Student: Which surface does the binder cover on this target, PTS sugar transporter subunit IIA from Pediococcus pentosaceus?

Tutor: An exposed strand and the largely hydrophobic helix faces beside it. The structures and binding changes we discuss are all computed, not measured.

Student: The target sequence is: MDTLSDGLEVLKRNGLTNKQIDAIKRREEAGNQLIIGELSVPHIQAEIAKPFKLFYLKLDKKVAVYTSKVAGILIVIVNGSSNEYTQLFSYLYDHLKDIDLKIINSKEDLLQVLL

The starting 94-residue minibinder is: DKPLVFLMEFDEEGGKVEVKIRITNIPDKKFDKVKRNLEYFKAYIESNSDDGGYRIYDFDIDFKKNSAEITATVSPEQLGKFIFILIAFIILFN

Co-folded model of the target and the binder:
Amino acid sequence: MDTLSDGLEVLKRNGLTNKQIDAIKRREEAGNQLIIGELSVPHIQAEIAKPFKLFYLKLDKKVAVYTSKVAGILIVIVNGSSNEYTQLFSYLYDHLKDIDLKIINSKEDLLQVLL
Amino acid sequence: DKPLVFLMEFDEEGGKVEVKIRITNIPDKKFDKVKRNLEYFKAYIESNSDDGGYRIYDFDIDFKKNSAEITATVSPEQLGKFIFILIAFIILFN
């Protein structure tokens, strides 16, 4: 079973277009998907009214993706009609990628990141 | 089950970023814990906002049924960290 397939059907019922779903599937098939800790983070650029739209899907059980096991899927949709928002997403993406979620064990540890 | 949705808007003004984040479809079973985590986050920021401290201002949370709306003014260098911590408090610690 494709780890993304069941989640995409739920997202379809919650407003993702077939075009957006196809774009997510193409990125997944290309093997360039981001894994942060136990999260699979597929992302696309699309024409949306808001600068960012994120969908989180909790999986009932961990699923193998490449050499990792994931417990959730965080789908990120960035407004591709604005260079400003694309630049902001690139900044957020770099910060998400640089933080090792596996070592953050408490709220206090996480909040220290702000310092 | 419905996916958890974050809608985020950023407006840069005067060297700072005004952030508005609407979170919807918070499950009933998790709502109280999400609320407590977000209130803890807000209290931590407010307790540590003295001289040379955090550059997060006007942090406000409006809770409604299965949803929350967060507004804040955040320095550009802390924007990514703020968003990441918010996501963690809603997704990872519940």
């Amino acid at each position: 079973m494709d780890t993304l397939s069941d989640g995409l059907e739920v997202l379809k019922r919650n407003g993702l277009t077939n075009k957006q779903i196809d774009a997510i599937k193409r990125r997944e098939e290309a093997g360039n998907q981001l894994i942060i800790g136990e999260l699979s983070v597929p992302h696309i650029q699309a024409e949306i009214a808001k600068p960012f739209k994120l969908f989180y899907l909790k999986l009932d059980k961990k699923v193998a993706v490449y050499t990792s096991k994931v417990a959730g899927i965080l789908i990120v949709i960035v407004n591709g009609s604005s260079n400003e928002y694309t630049q902001l997403f690139s900044y957020l993406y770099d910060h998400l990628k640089d933080i090792d979620l596996k070592i953050i064990n408490s709220k206090e540890d996480l909040l220290q990141v702000l310092l | 089950d419905k996916p958890l949705v974050f809608l985020m808007e950023f407006d840069e003004e005067g060297g700072k970023v005004e952030v508005k984040i609407r979170i919807t479809n918070i499950p009933d079973k998790k709502f109280d814990k999400v609320k407590r985590n977000l209130e803890y986050f807000k209290a931590y920021i407010e307790s540590n906002s003295d001289d040379g401290g955090y550059r997060i201002y006007d942090f406000d949370i409006d809770f409604k049924k299965n949803s929350a709306e967060i507004t804040a003014t955040v320095s550009p260098e802390q924007l990514g960290k703020f968003i990441f911590i918010l996501i963690a408090f809603i997704i990872l610690f519940n």

The first design makes the replacements F6E+E77W+F84I in the binder. F6 pairs with target L54, E77 has no stable partner, and F84 rests on target L96, I99, L101 and L110. Is this bad news for binding?

Tutor: Yes, predicted binding suffers. No reliable pose emerges, so the blame cannot be assigned, and we keep the starting design.

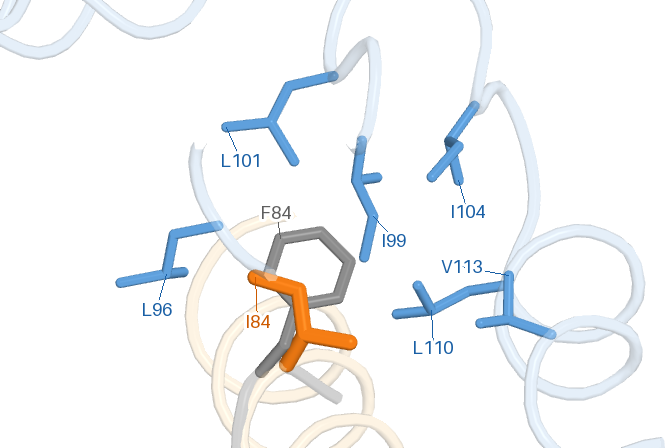
F84I overlaid on the earlier pose near target L96, I99 and L110, with the old side chain gray, the new one orange and target residues blue. Here and below, any dashes link polar atoms that lie close in one sampled model; only those that persist from model to model count as bonds in the text.

Student: Binder L4 lies against target Y56, and binder Y54 against target L114 and L115. Could L4A+Y54L weaken the interaction?

Tutor: Yes, it likely does. The pose is uncertain, but both smaller side chains may cover less hydrophobic surface.

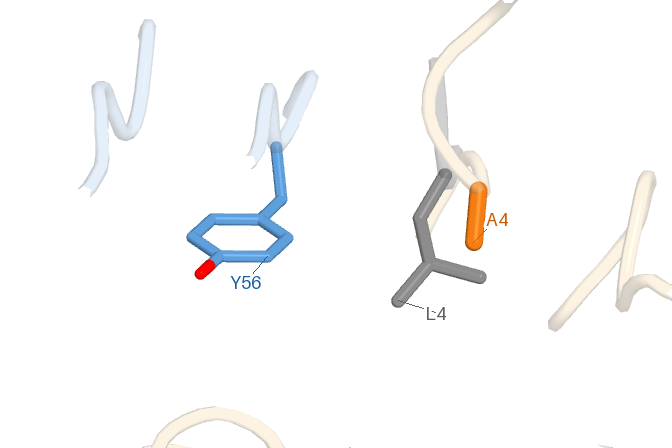
L4A overlaid on the earlier pose beside target Y56.

Student: What happens with I85M+F93L? I85 touches target L110, L111 and L114, while F93 touches target S106, K107 and L110.

Tutor: Predicted binding gets weaker. Without a trustworthy pose, the cause stays open.

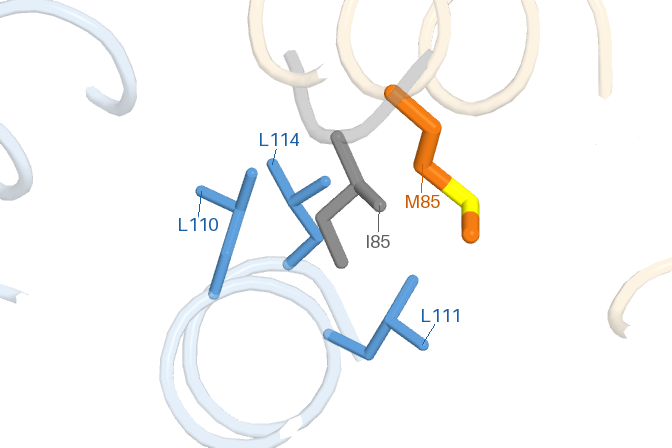
I85M with target L110, L111 and L114.

Student: Is M8P+F93I an improvement? Besides F93, it changes M8, which touches target L54 and pairs with the backbone of target F52.

Tutor: No, it's a predicted step backward, with no dependable pose. Proline lacks a backbone NH, so it may disrupt strand pairing.

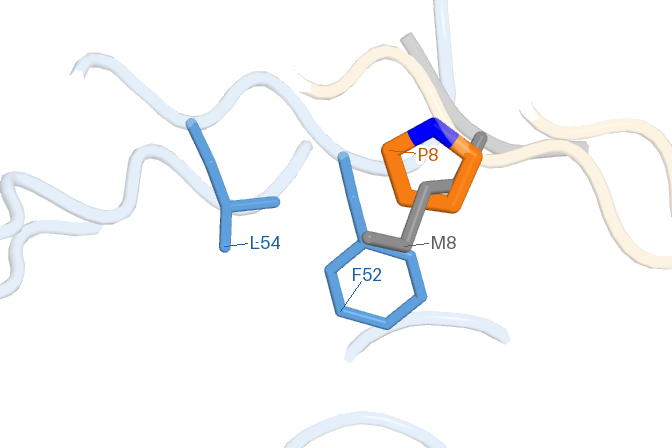
M8P overlaid on the earlier pose near target F52 and L54.

Student: Binder N37 hydrogen-bonds to target K107. Does N37M+F93K give better affinity?

Tutor: No, predicted affinity is about equal. M37 finds no stable partner and K93 only grazes target N105. Perhaps neither old contact is essential, or a new hydrogen bond from binder R22 to target N14 compensates. The starting design stays.

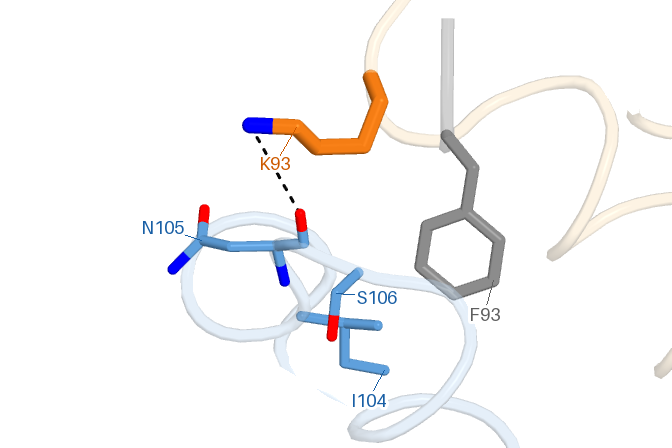
F93K near target I104, N105 and S106, with the old binder overlaid on the new pose.

Student: Does F10A+P76L+F89L raise, lower or preserve binding? F10 touches target F52 and L88, P76 brushes target Y91, and F89 meets target K107, L110 and L111.

Tutor: It raises predicted binding greatly and becomes the working design. A10 keeps target F52, L76 reaches target E84 and Y85, and L89 keeps target K107 and L110. The binder's strand now pairs two residues further along the target's. Removing bulky rings may permit a better fit, though no single replacement can take the credit.

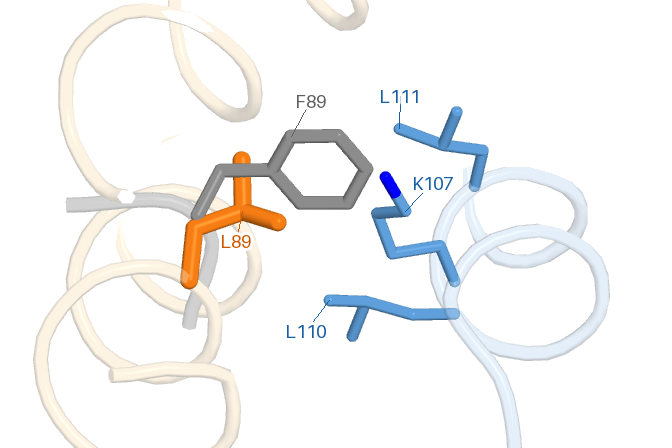
F89L with target K107, L110 and L111.

Student: L4 now touches target Y56 and pairs with the backbone of target K58, while D11 forms a salt bridge with target K50. Is L4Q+D11E bad news?

Tutor: Yes, predicted binding suffers badly. The backbone bond and salt bridge survive, but Q4 leaves target Y56. Losing that hydrophobic contact is a plausible cause.

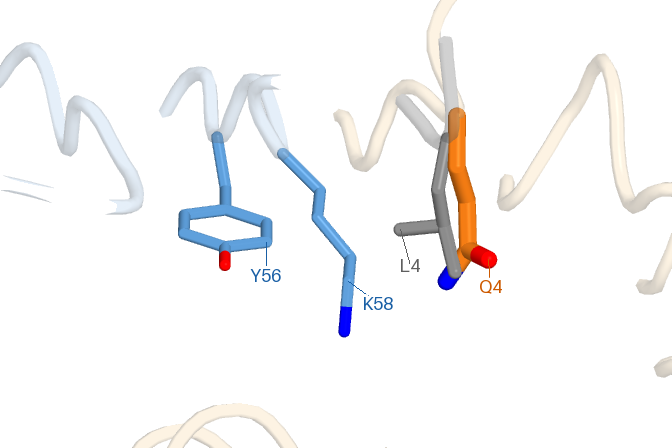
L4Q with target Y56 and K58.

Student: P3 rests on target L57, and L7 on target N14 and F55. Could P3N+L7I weaken the interaction?

Tutor: Unlikely; it should strengthen it, so this becomes the working design. Those contacts persist, and N3 adds a hydrogen bond to the backbone of target K58. That may secure the strand's end, while beta-branched isoleucine generally suits strands.

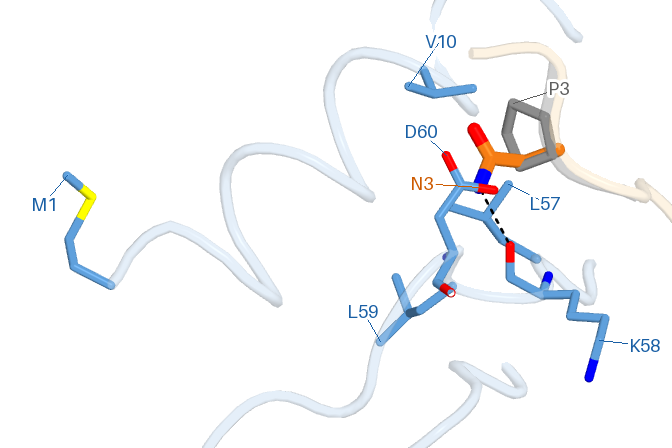
P3N near target L57, K58 and D60.

Student: What happens with I45S+L92A? I45 has no lasting target contact, and binder L92 sits against target I99.

Tutor: Binding is predicted to weaken. A92 hardly reaches target I99, probably being too short. S45 stays off the target but might loosen the binder's own packing.

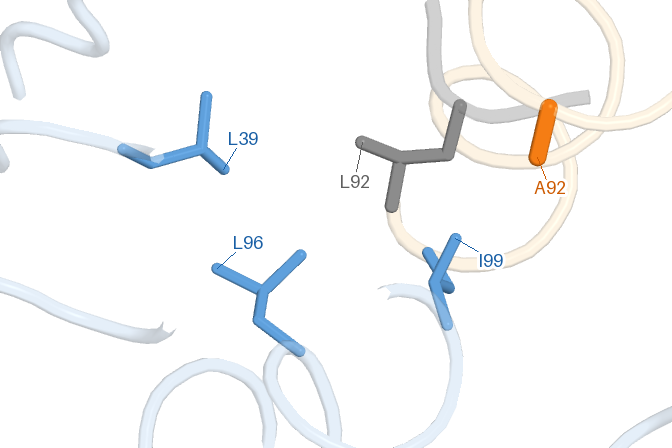
L92A near target L96 and I99.

Student: Is L4E+G80I an improvement? L4 contacts target Y56 and K58, and G80 skims target L88 and Y91.

Tutor: No, it's a large step backward in the prediction. E4 keeps only its backbone bond, I80 presses on target L88, F89 and L92, and the binder shifts. Lost packing or crowding could each be responsible.

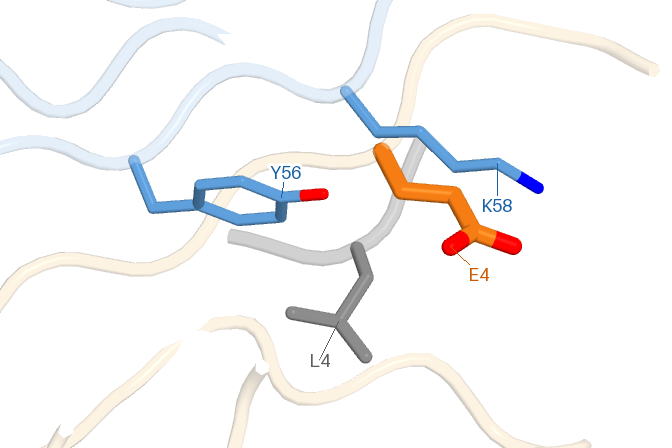
L4E with target Y56 and K58.

Student: F6 pairs with and leans on target Y56. F84 touches target L92, H95, L96, I99, I104 and L110. Does F6M+F84L give better affinity?

Tutor: Yes, better predicted affinity, and it becomes the working design. M6 keeps its hold on target Y56, while L84 sits among target L92, H95, L96 and L114. These flexible hydrophobic side chains may fit more comfortably than rings, though their effects aren't separated.

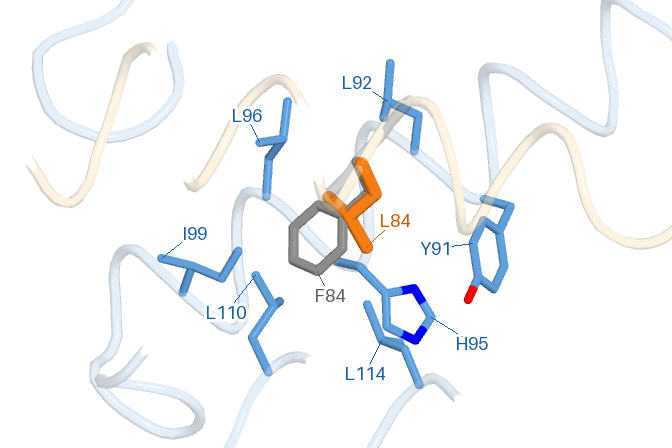
F84L among target L92, H95, L96 and L114.

Student: V5 touches target N14, and F93 spans target I99, N105 to K107, and L110. Does V5M+F93M raise, lower or preserve binding?

Tutor: It preserves predicted binding. M5 adds target L11 and L57, while M93 trades target I99 and K107 for I104. Gains and losses may cancel.

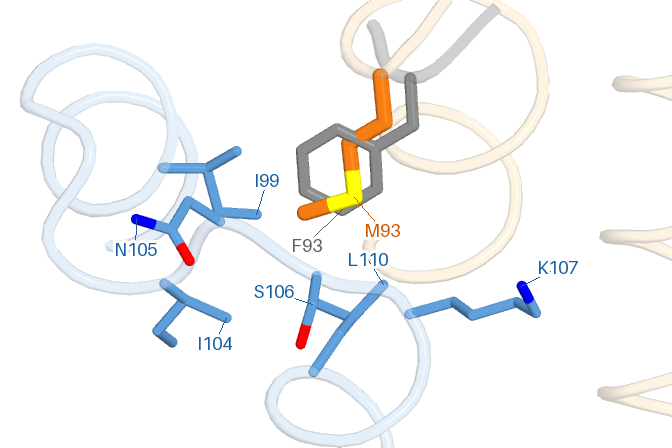
F93M near target I104, N105, S106 and L110.

Student: Is M8L+D11G+R36D bad news? M8 touches target F52 and L54, D11 bridges to target K50, and R36 has no regular partner.

Tutor: No, the predicted news is neutral. L8 keeps target F52 and the backbone bond to L54, G11 loses the salt bridge, and D36 grazes target K107. The bridge seems dispensable, although a new backbone bond between binder A10 and target F52 may offset its loss.

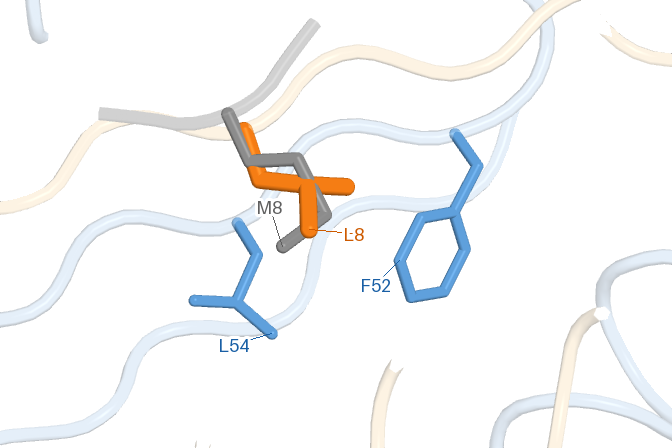
M8L with target F52 and L54.

Student: A10 touches target F52, and I87 touches target L92. Could A10V+I87M weaken the interaction?

Tutor: Yes, it likely weakens it. V10 adds target P51 and Y85, and M87 moves to target Y56 and L74, but binder M8 loses its packing. The added bulk may unseat the strand.

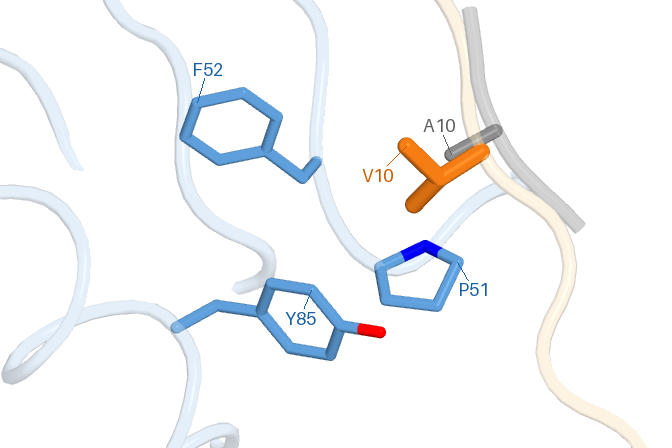
A10V with target P51, F52 and Y85.

Student: What happens with F41A+L89M? F41 rests on target L111, and L89 on target K107 and L110.

Tutor: Predicted binding is roughly unchanged. A41 loses contact, while M89 touches target K107 and L111, perhaps covering for the missing ring.

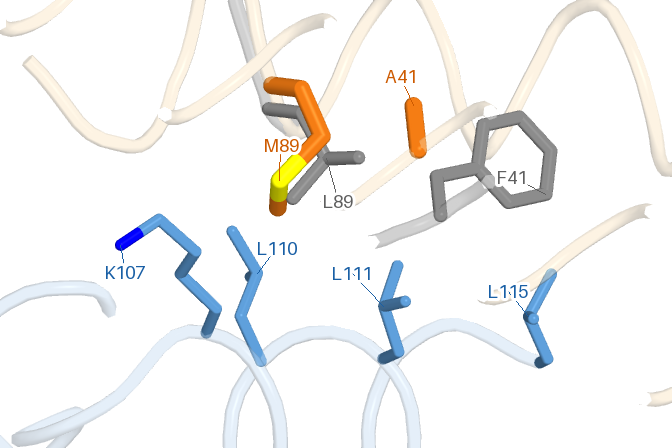
L89M and F41A near target K107, L110 and L111.

Student: Is L4F+A10D an improvement? The old side chains touch target Y56 and F52, respectively.

Tutor: No, it's a big predicted step backward. F4 lies against target K58 instead of Y56. D10 hydrogen-bonds to target Y85 but puts a charge beside target P51 and F52, which may be costly. Binder N3 also loses its bond to the target backbone.

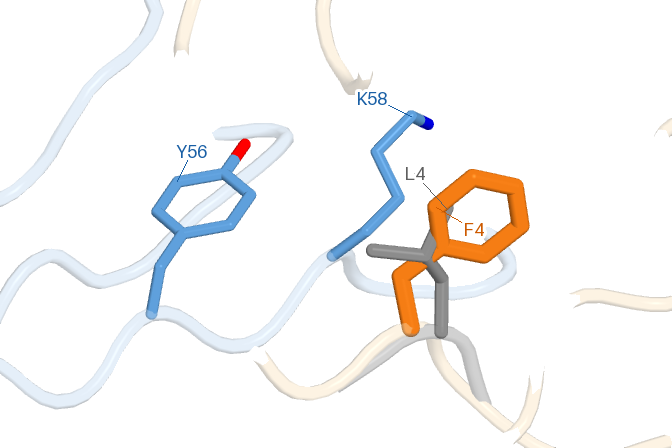
L4F with target Y56 and K58.

Student: L76 touches target E84 and Y85, and L89 target K107 and L110. Does L76V+L89I give better affinity?

Tutor: No, about equal affinity is expected. V76 keeps only target E84, and I89 has no consistent contact, suggesting that these positions have some latitude.

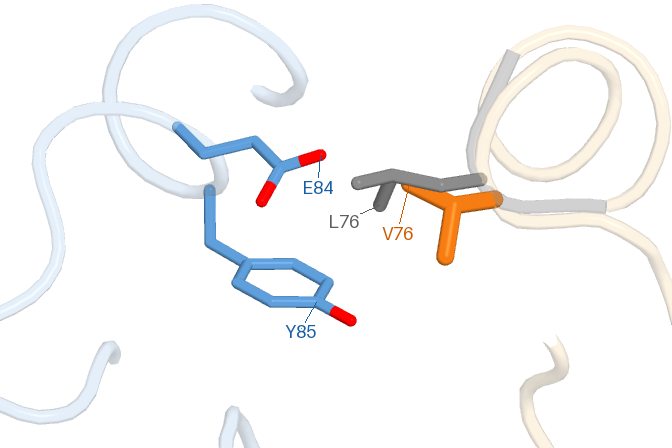
L76V with target E84 and Y85.

Student: D11 bridges to target K50, E12 hydrogen-bonds to target Y85 near the like-charged E84, and I91 touches target Y56. Does D11Q+E12I+I91Y raise, lower or preserve binding?

Tutor: It lowers predicted binding. Q11 hydrogen-bonds to target K50, I12 moves to target P51 and L88, and Y91 to target K58 and A71. Giving up the contacts with target Y85 and Y56 may outweigh the relief from repulsion.

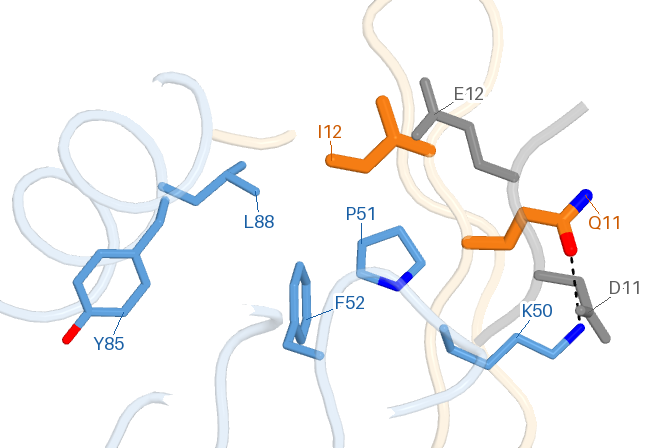
E12I and D11Q near target K50, P51, Y85 and L88.

Student: Which design is best overall?

Tutor: The one carrying P3N+F6M+L7I+F10A+P76L+F84L+F89L. It has a confident modelled interface and is predicted to bind far better than the start.

Its sequence is: DKNLVMIMEADEEGGKVEVKIRITNIPDKKFDKVKRNLEYFKAYIESNSDDGGYRIYDFDIDFKKNSAEITATVSLEQLGKFILILIALIILFN

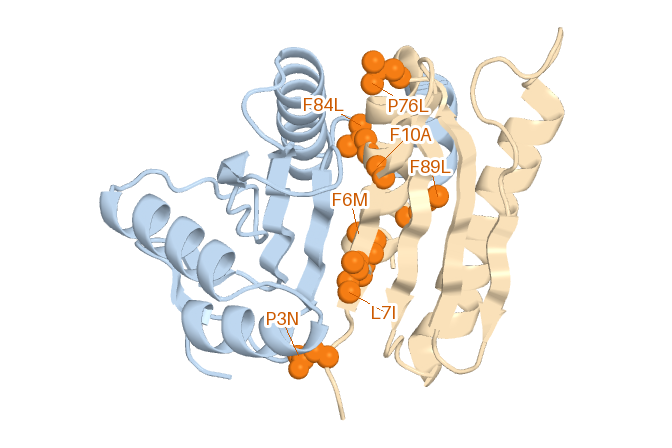
The final complex, with the target pale blue, the binder pale orange and side chains that differ from the start as orange spheres.

Student: So what does this target want from a binder?

Tutor: The predictions favor a strand whose positions 4, 6 and 8 pair with the backbone of target K58, Y56 and L54, with N3 bonding at its end. They favor leucine at 4, flexible hydrophobic residues at 6 and 8, and a small one at 10.

On the binder's helix, they favor aliphatic side chains: L84 and I85 against the target patch that includes L92, L96, L110 and L114, I91 against target Y56, and L92 against target I99. Binder positions 11, 89 and 93 appear more forgiving.

They disfavor losing contact with target Y56, proline within the strand, bulk at binder 80, and bulk or charge at binder 10. Because the replacements come in groups, each of these preferences is an inference.